Side-chain swaps in an antibody Fv modeled against a VRR-NUC domain-containing protein

The target was a VRR-NUC domain-containing protein from Bacteroidota: MKSLEGKLQTECFKWFRYAYPKYKKLFYAIPNGGSRNKIEAKNLKLQGVVPGVSDTCLAVPRNGYHGLYIEFKYGKNDLSDDQEEFLDEVKKQGYATAVVWTFDEFEKVITEYLK

The starting Fv, numbered sequentially along each chain, was: VH: QVQLTESGPGLVAPSQSLSITCTVSGFSLIGNGIHWVRQPPGKGLEWLVVILVGGSALYNSALKSRLSISKDNSKSQVFLKMNSLQTDDTAMYYCARETQLLYWGQGTTLTVSS VL: DIELTQSPATLSVTPGDSVSLSCRASQSVLRRLHWYQQKSHESPRLLIKYVTHSLSGIPSRFSGSGSGTDFTLSINSVETEDFGMYFCQQAFFTAFTFGGGTKLEIK

Here is the predicted structure of the unmutated complex.
């Protein structure tokens, strides 16, 4: 059973693939989480996993932005310091960013970005 | 320290063009976008335009036909031009740093009068 | 095109009163709503970002709330330095809109 954030993310990907099939391969998850033993966690860090990287990226430029990073949250959960720092850093590089707590928020973010 | 300073002509006749400059210090335009916002006397704030990090611009749709924005990263300057001025363009013009507009200049007054 | 309607246009209060300023959006702005204070002859000052997040140095008597289309800036026990204009702003990727403002004045 996936977390509540994971269920939201799954629903959003299902909708996105239905609504924007031509971008199906350009909207993707960045899997940063999961249970790991100490050896596996060290190897992933050495392989370039970075704390705070957003859950997803849309690799489609629009309106002067290079792409869009989206962080998923659920309920009362908010950004960690690492997540907020990452979003600030990619904004300085010309990326759009968003944080969404619901499917309706995700749908609005995507439709406004892709206009 | 972060600072933005607007400079402009002060008084312009109707039908002419406005050209105003935002000079920034304490940060780089290579990594930061700049907004222009105006405020008519005794009235609220109206967003005009943003120039993004990469040099692309997004305009207030109601004013887009009269506005243009550009920048010179090496001079730390952003330039706003507005054509076909009318008396209701009289306002204080501010520049502000992109992302929730935390840093604002002090503003420069434009009066459009014959 | 998102419109922000602030109410009331003017709010007259005595220092020590607690007040709420309303901002209503014509459509959902998805927590991308920010609050600014502007005192007489000054540039606007960001108070609250993303509906509820106070900036460093903002007095704790200021708080934001709301969701969807209805948002509130609350000031618990107004102080004399709080008088001035208050603006809400929505900011999406391609559009940035300010509300008409609420003037907070003494008495």

All structures and binding outcomes are predictions from modeled interfaces, not measurements.

In round 1, the VL R31W/T94R variant's predicted grip on the target was far looser than that of the starting design, which remained the current lead. VL Arg31 had rested against target Trp101, and VL Thr94 against target Asn63. The swaps removed a positive charge from CDR-L1 and put a long, charged side chain into CDR-L3. The variant could not be placed reliably, so the cause remained unclear.

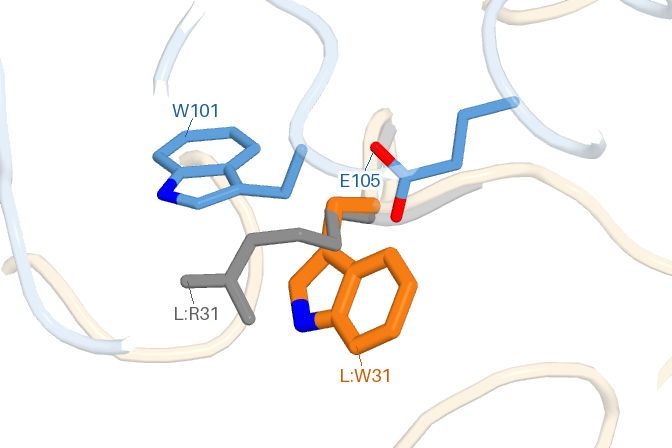
VL R31W laid onto the earlier pose near Trp101 and Glu105, with the old side chain gray, the new one orange and target residues blue. These views use one predicted model apiece and draw its polar contacts as dashes; some don't hold up in repeat predictions, and the text doesn't count them.

In round 2, VH T99V/VL L30I kept predicted binding steady and was not retained. VL Ile30 lay against target Glu105, Lys108 and Val109 just as leucine had, consistent with their similar size and hydrophobicity. VH Val99 only grazed target Asp88, where threonine had made no stable contact, and VL Phe92 gained packing against target Val109.

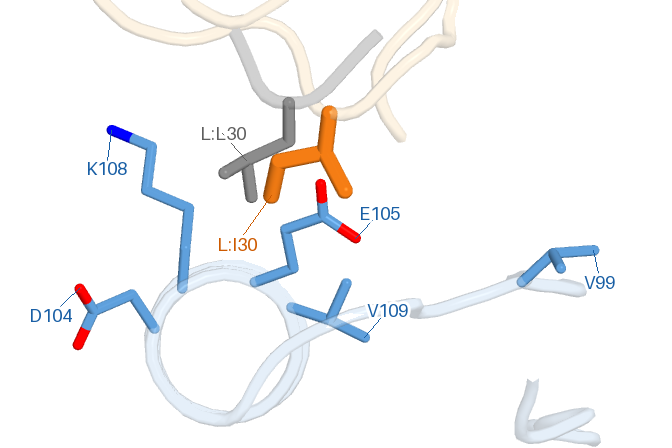
VL L30I with target Val99, Asp104, Glu105, Lys108 and Val109.

In round 3, VH L58D/VL R32K was predicted to strongly disfavor complex formation and was dropped. VH Leu58 had contacted target Asn63, and VL Arg32 target Ala98. No dependable pose emerged, but either placing a charge at a packing position or giving up arginine's broad guanidinium group could have been costly.

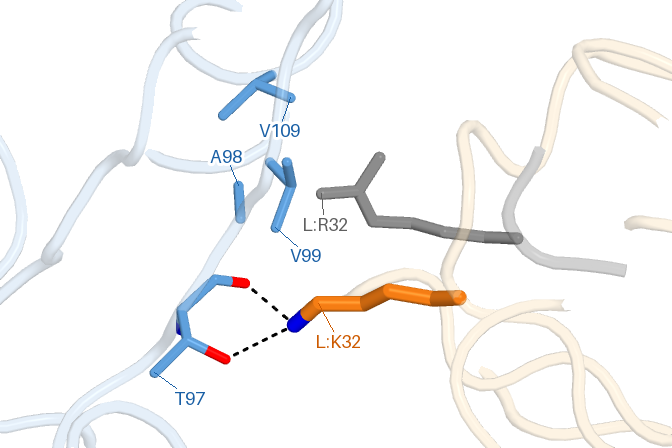
VL R32K with target Thr97, Ala98, Val99 and Val109.

The VL F93W/T94S form of round 4 performed far worse in the model than the current lead. VL Phe93 had nestled among target Leu68, Ala96, Val109, Glu112 and Tyr113, with a backbone hydrogen bond to Tyr65. This largely hydrophobic patch may not have accommodated the larger indole, although the new contacts were uncertain and serine also removed a methyl group next door.

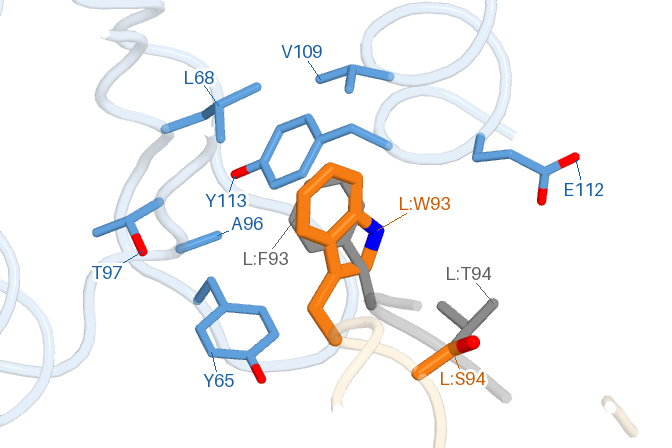
VL F93W/T94S with target residues including Tyr65, Leu68, Val109 and Tyr113.

In round 5, the VL H53P/T94P variant's computed grip was much looser than before. VL His53 had only brushed target Asp78, while VL Thr94 had met target Asn63. Proline restricts the backbone and removes its amide hydrogen, so either loop may have been distorted, but no trustworthy pose was available to check this.

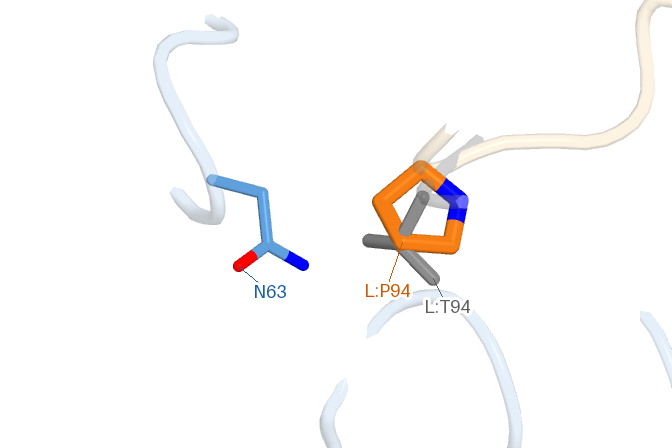
VL T94P with target Asn63.

In round 6, VL R32Q/F93W lowered predicted binding, and the current lead stood. The swaps neutralized the residue beside target Ala98 and again enlarged the ring facing target Ala96, Val109 and Tyr113. The binding geometry was unresolved. A second loss with tryptophan suggested a size limit, though that swap was never tested alone.

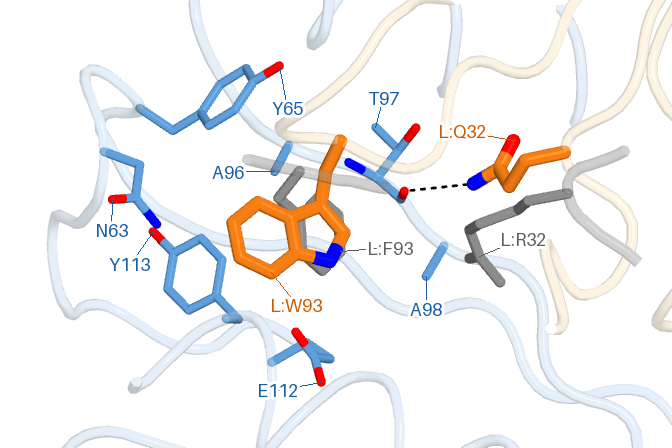
VL R32Q/F93W with target residues including Tyr65, Ala96, Ala98 and Tyr113.

In round 7, VH Q100E/VL F93Y was expected to weigh heavily against complex formation. VH Gln100 had lain just within reach of target Lys91, a plausible partner for glutamate. Tyrosine, however, brought a hydroxyl to the hydrophobic patch around VL Phe93, where burial could be costly. With the variant's placement uncertain, neither swap could be singled out.

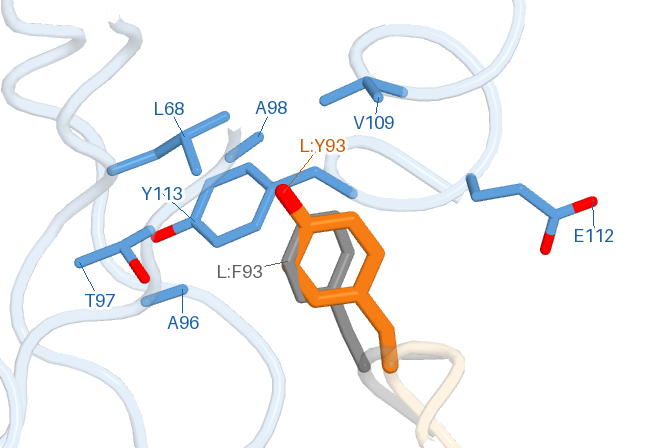
VL F93Y with target residues including Leu68, Ala96, Val109 and Tyr113.

Against the target, the VL H53N/F93E form of round 8 was predicted to perform far worse than the current lead. Its contacts could not be assigned. VL His53 had made only a glancing contact with target Asp78, so the likelier cause was exchanging the well-packed VL Phe93 ring for a carboxylate near hydrophobic target residues and the like-charged Glu112.

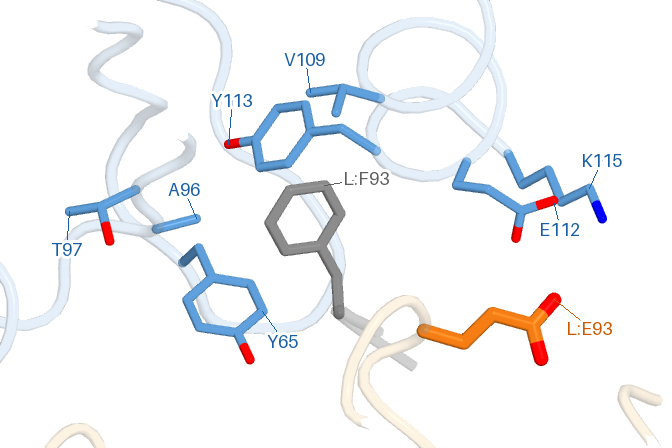
VL F93E laid onto the earlier pose, with target residues including Ala96, Val109, Glu112 and Tyr113.

In round 9, the VL R32K/T94S variant's modeled grip was looser than before, leaving the starting design as the current lead. Both swaps were conservative, keeping the charge beside target Ala98 and the hydroxyl beside target Asn63, yet no reliable pose resulted. Side-chain shape apparently mattered at one or both positions.

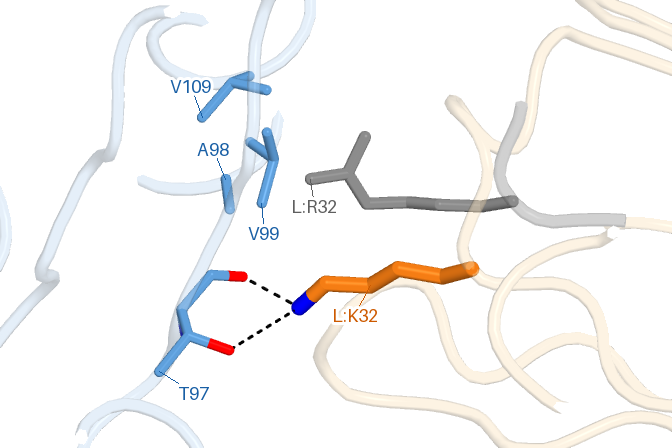
VL R32K with target Thr97, Ala98, Val99 and Val109.

In round 10, VH L52F/VL L30I raised predicted binding, and the variant became the current lead. VH Leu52 had lain against target Gly64 and Tyr65, whereas Phe52 met Lys92 and Gly94. Neighboring VH Val53 now packed against target Lys92 and Gln93 and formed a backbone-to-backbone hydrogen bond with Lys92. VL Ile30 kept only its contact with target Glu105. Since VL L30I had been part of a neutral pair earlier, the new aromatic ring was the more probable contributor.

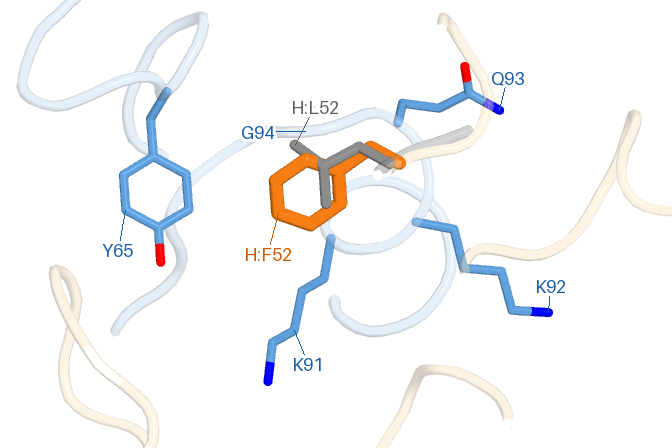
VH L52F with target Tyr65, Lys91, Lys92, Gln93 and Gly94, the old binder laid onto the new pose.

In round 11, VL R32D/A91G likely left complex formation unaffected in the model, and it was not kept. In the current lead, VL Arg32 hydrogen-bonded to target Thr97, including its backbone; Asp32 merely skimmed target Lys91. VL Gly91 gave up alanine's faint contact with that lysine. VL Tyr50 gained a hydrogen bond to target Lys91 while VL His53 lost one to target Asp78, so gains and losses may have balanced.

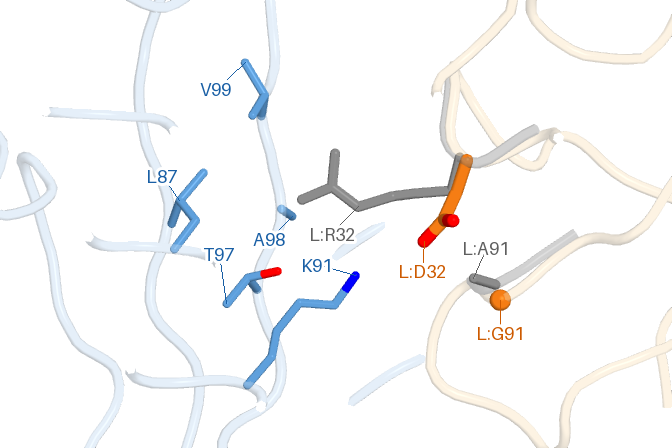
VL R32D/A91G with target Leu87, Lys91, Thr97, Ala98 and Val99.

The VH G33I/VL H53K form of round 12 was predicted to perform better than the current lead and replaced it. VH Gly33 had made no lasting contact, but isoleucine reached target Lys92, whose long aliphatic stem suits a hydrophobic partner. VL Lys53 turned the hydrogen bond with target Asp78 into a salt bridge. Elsewhere, VH Gly31 gained a backbone hydrogen bond to target Lys92, VL Arg31 a salt bridge to Glu105, and VL Ile30 packing against Lys108. Together these apparently outweighed the lost salt bridge from VL Lys49 to target Glu84 and the lost packing of VH Glu98 and Thr99 against target Lys91 and Asp88.

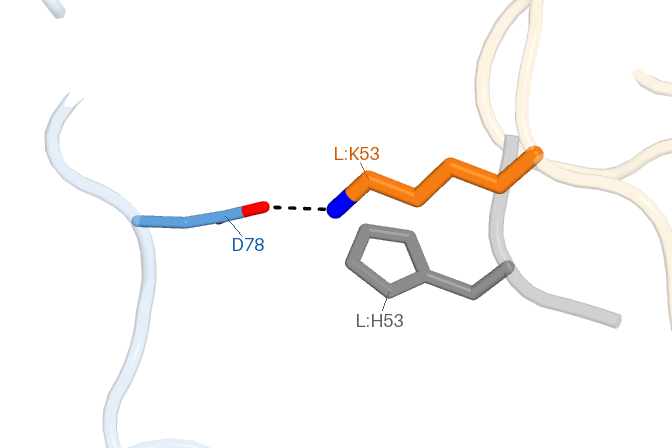
VL H53K with target Asp78.

In round 13, the VH Q100E/VL F93Y variant's predicted grip was far looser than the current lead's, as in round 7. VL Phe93 had contacted target Tyr65, Ala96, Val109, Glu112 and Tyr113; tyrosine left the hydrophobic residues and hydrogen-bonded to Asn63 and the Glu112 backbone. VL Thr94 also lost its hold on target Tyr65. Where glutamine had grazed target Glu84 and Asp88, VH Glu100 formed a salt bridge with Lys91, but VH Glu98 lost its own, and both glutamates sat near the like-charged Asp88. Lost packing and repulsion probably both contributed.

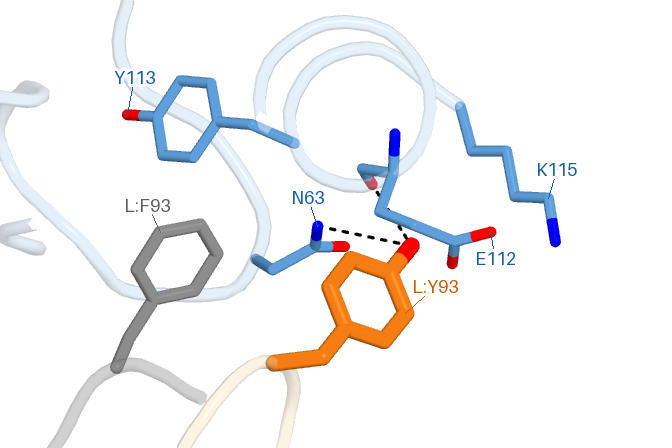
VL F93Y with target Asn63, Glu112, Tyr113 and Lys115, the old binder laid onto the new pose.

In round 14, VH N32E/VL R31L lowered computed binding and was discarded. VH Glu32 converted a marginal contact with target Lys92 into a salt bridge, although VH Gly31 lost its backbone hydrogen bond there. VL Leu31 made no stable contact, forfeiting arginine's packing against target Trp101 and its salt bridge to Glu105. These losses seemed to exceed the gains, which included VL Phe93 reaching target Leu68.

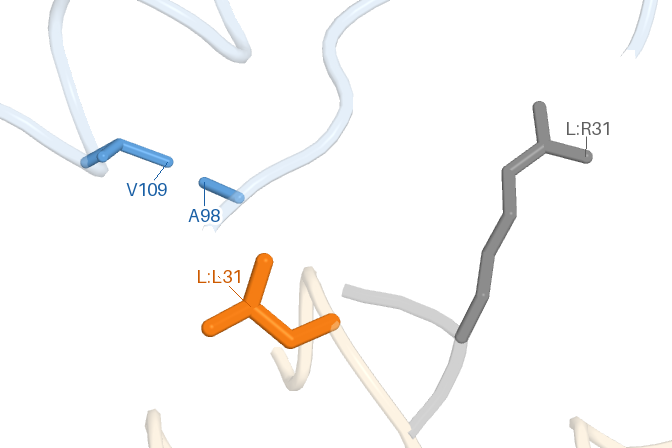
VL R31L with target Ala98 and Val109, the old binder laid onto the new pose.

In round 15, VH G31D/N32D was predicted to favor complex formation and was carried forward. VH Asp32 formed a salt bridge with target Lys92, which asparagine had scarcely reached, while VH Asp31 preserved the backbone hydrogen bond to the same residue. Negative charge beside this lysine plausibly helped, though the two swaps were not separated.

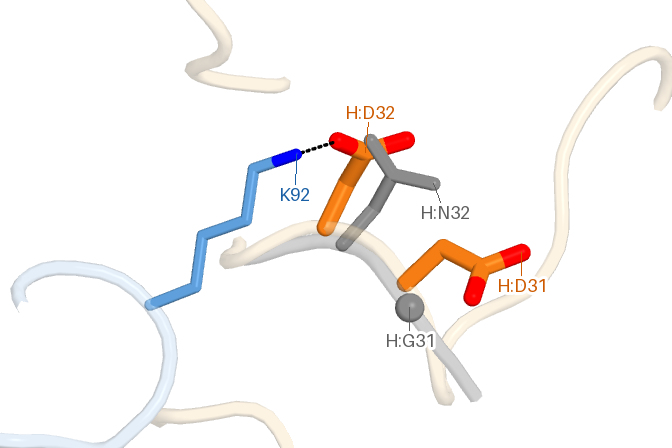
VH G31D/N32D with target Lys92.

The best design combined VH G31D/N32D/G33I/L52F with VL L30I/H53K. Its interface was modeled with confidence, and its predicted binding was far better than at the start.

Its sequence was: VH: QVQLTESGPGLVAPSQSLSITCTVSGFSLIDDIIHWVRQPPGKGLEWLVVIFVGGSALYNSALKSRLSISKDNSKSQVFLKMNSLQTDDTAMYYCARETQLLYWGQGTTLTVSS VL: DIELTQSPATLSVTPGDSVSLSCRASQSVIRRLHWYQQKSHESPRLLIKYVTKSLSGIPSRFSGSGSGTDFTLSINSVETEDFGMYFCQQAFFTAFTFGGGTKLEIK

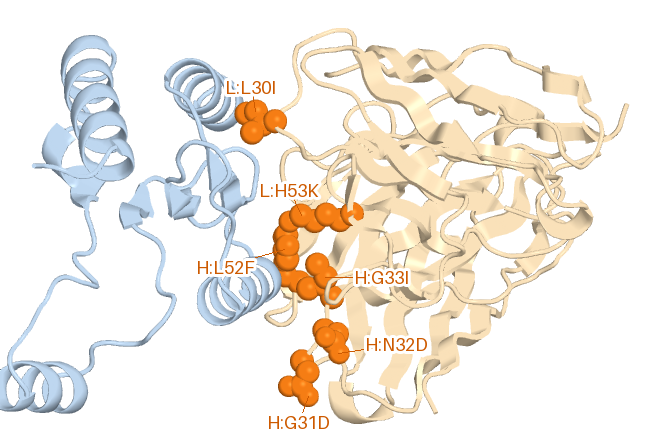
The whole final complex, with the target pale blue, the binder pale orange and side chains that differ from the start as orange spheres.

Overall, the predictions favored a binder that surrounded target Lys92, using aspartates at VH 31 and 32, hydrophobic bulk from VH Ile33 and Phe52, and a backbone hydrogen bond from VH Val53. They also favored phenylalanine at VL 93 against target Tyr65, Ala96, Val109 and Tyr113, supported by packing from VL Phe92 and by backbone hydrogen bonds from VL Thr94 and Ala95 to target Tyr65. Complementary charges completed the interface, pairing VL Arg31, VL Lys53 and VH Glu98 with target Glu105, Asp78 and Lys91, respectively.

The predictions disfavored every variant that put a larger, more polar or charged residue at VL 93 or replaced VL Thr94 or Arg31, as well as those with glutamate at VH 100, near target Asp88. Because swaps always came in pairs, these preferences for individual positions remained inferences.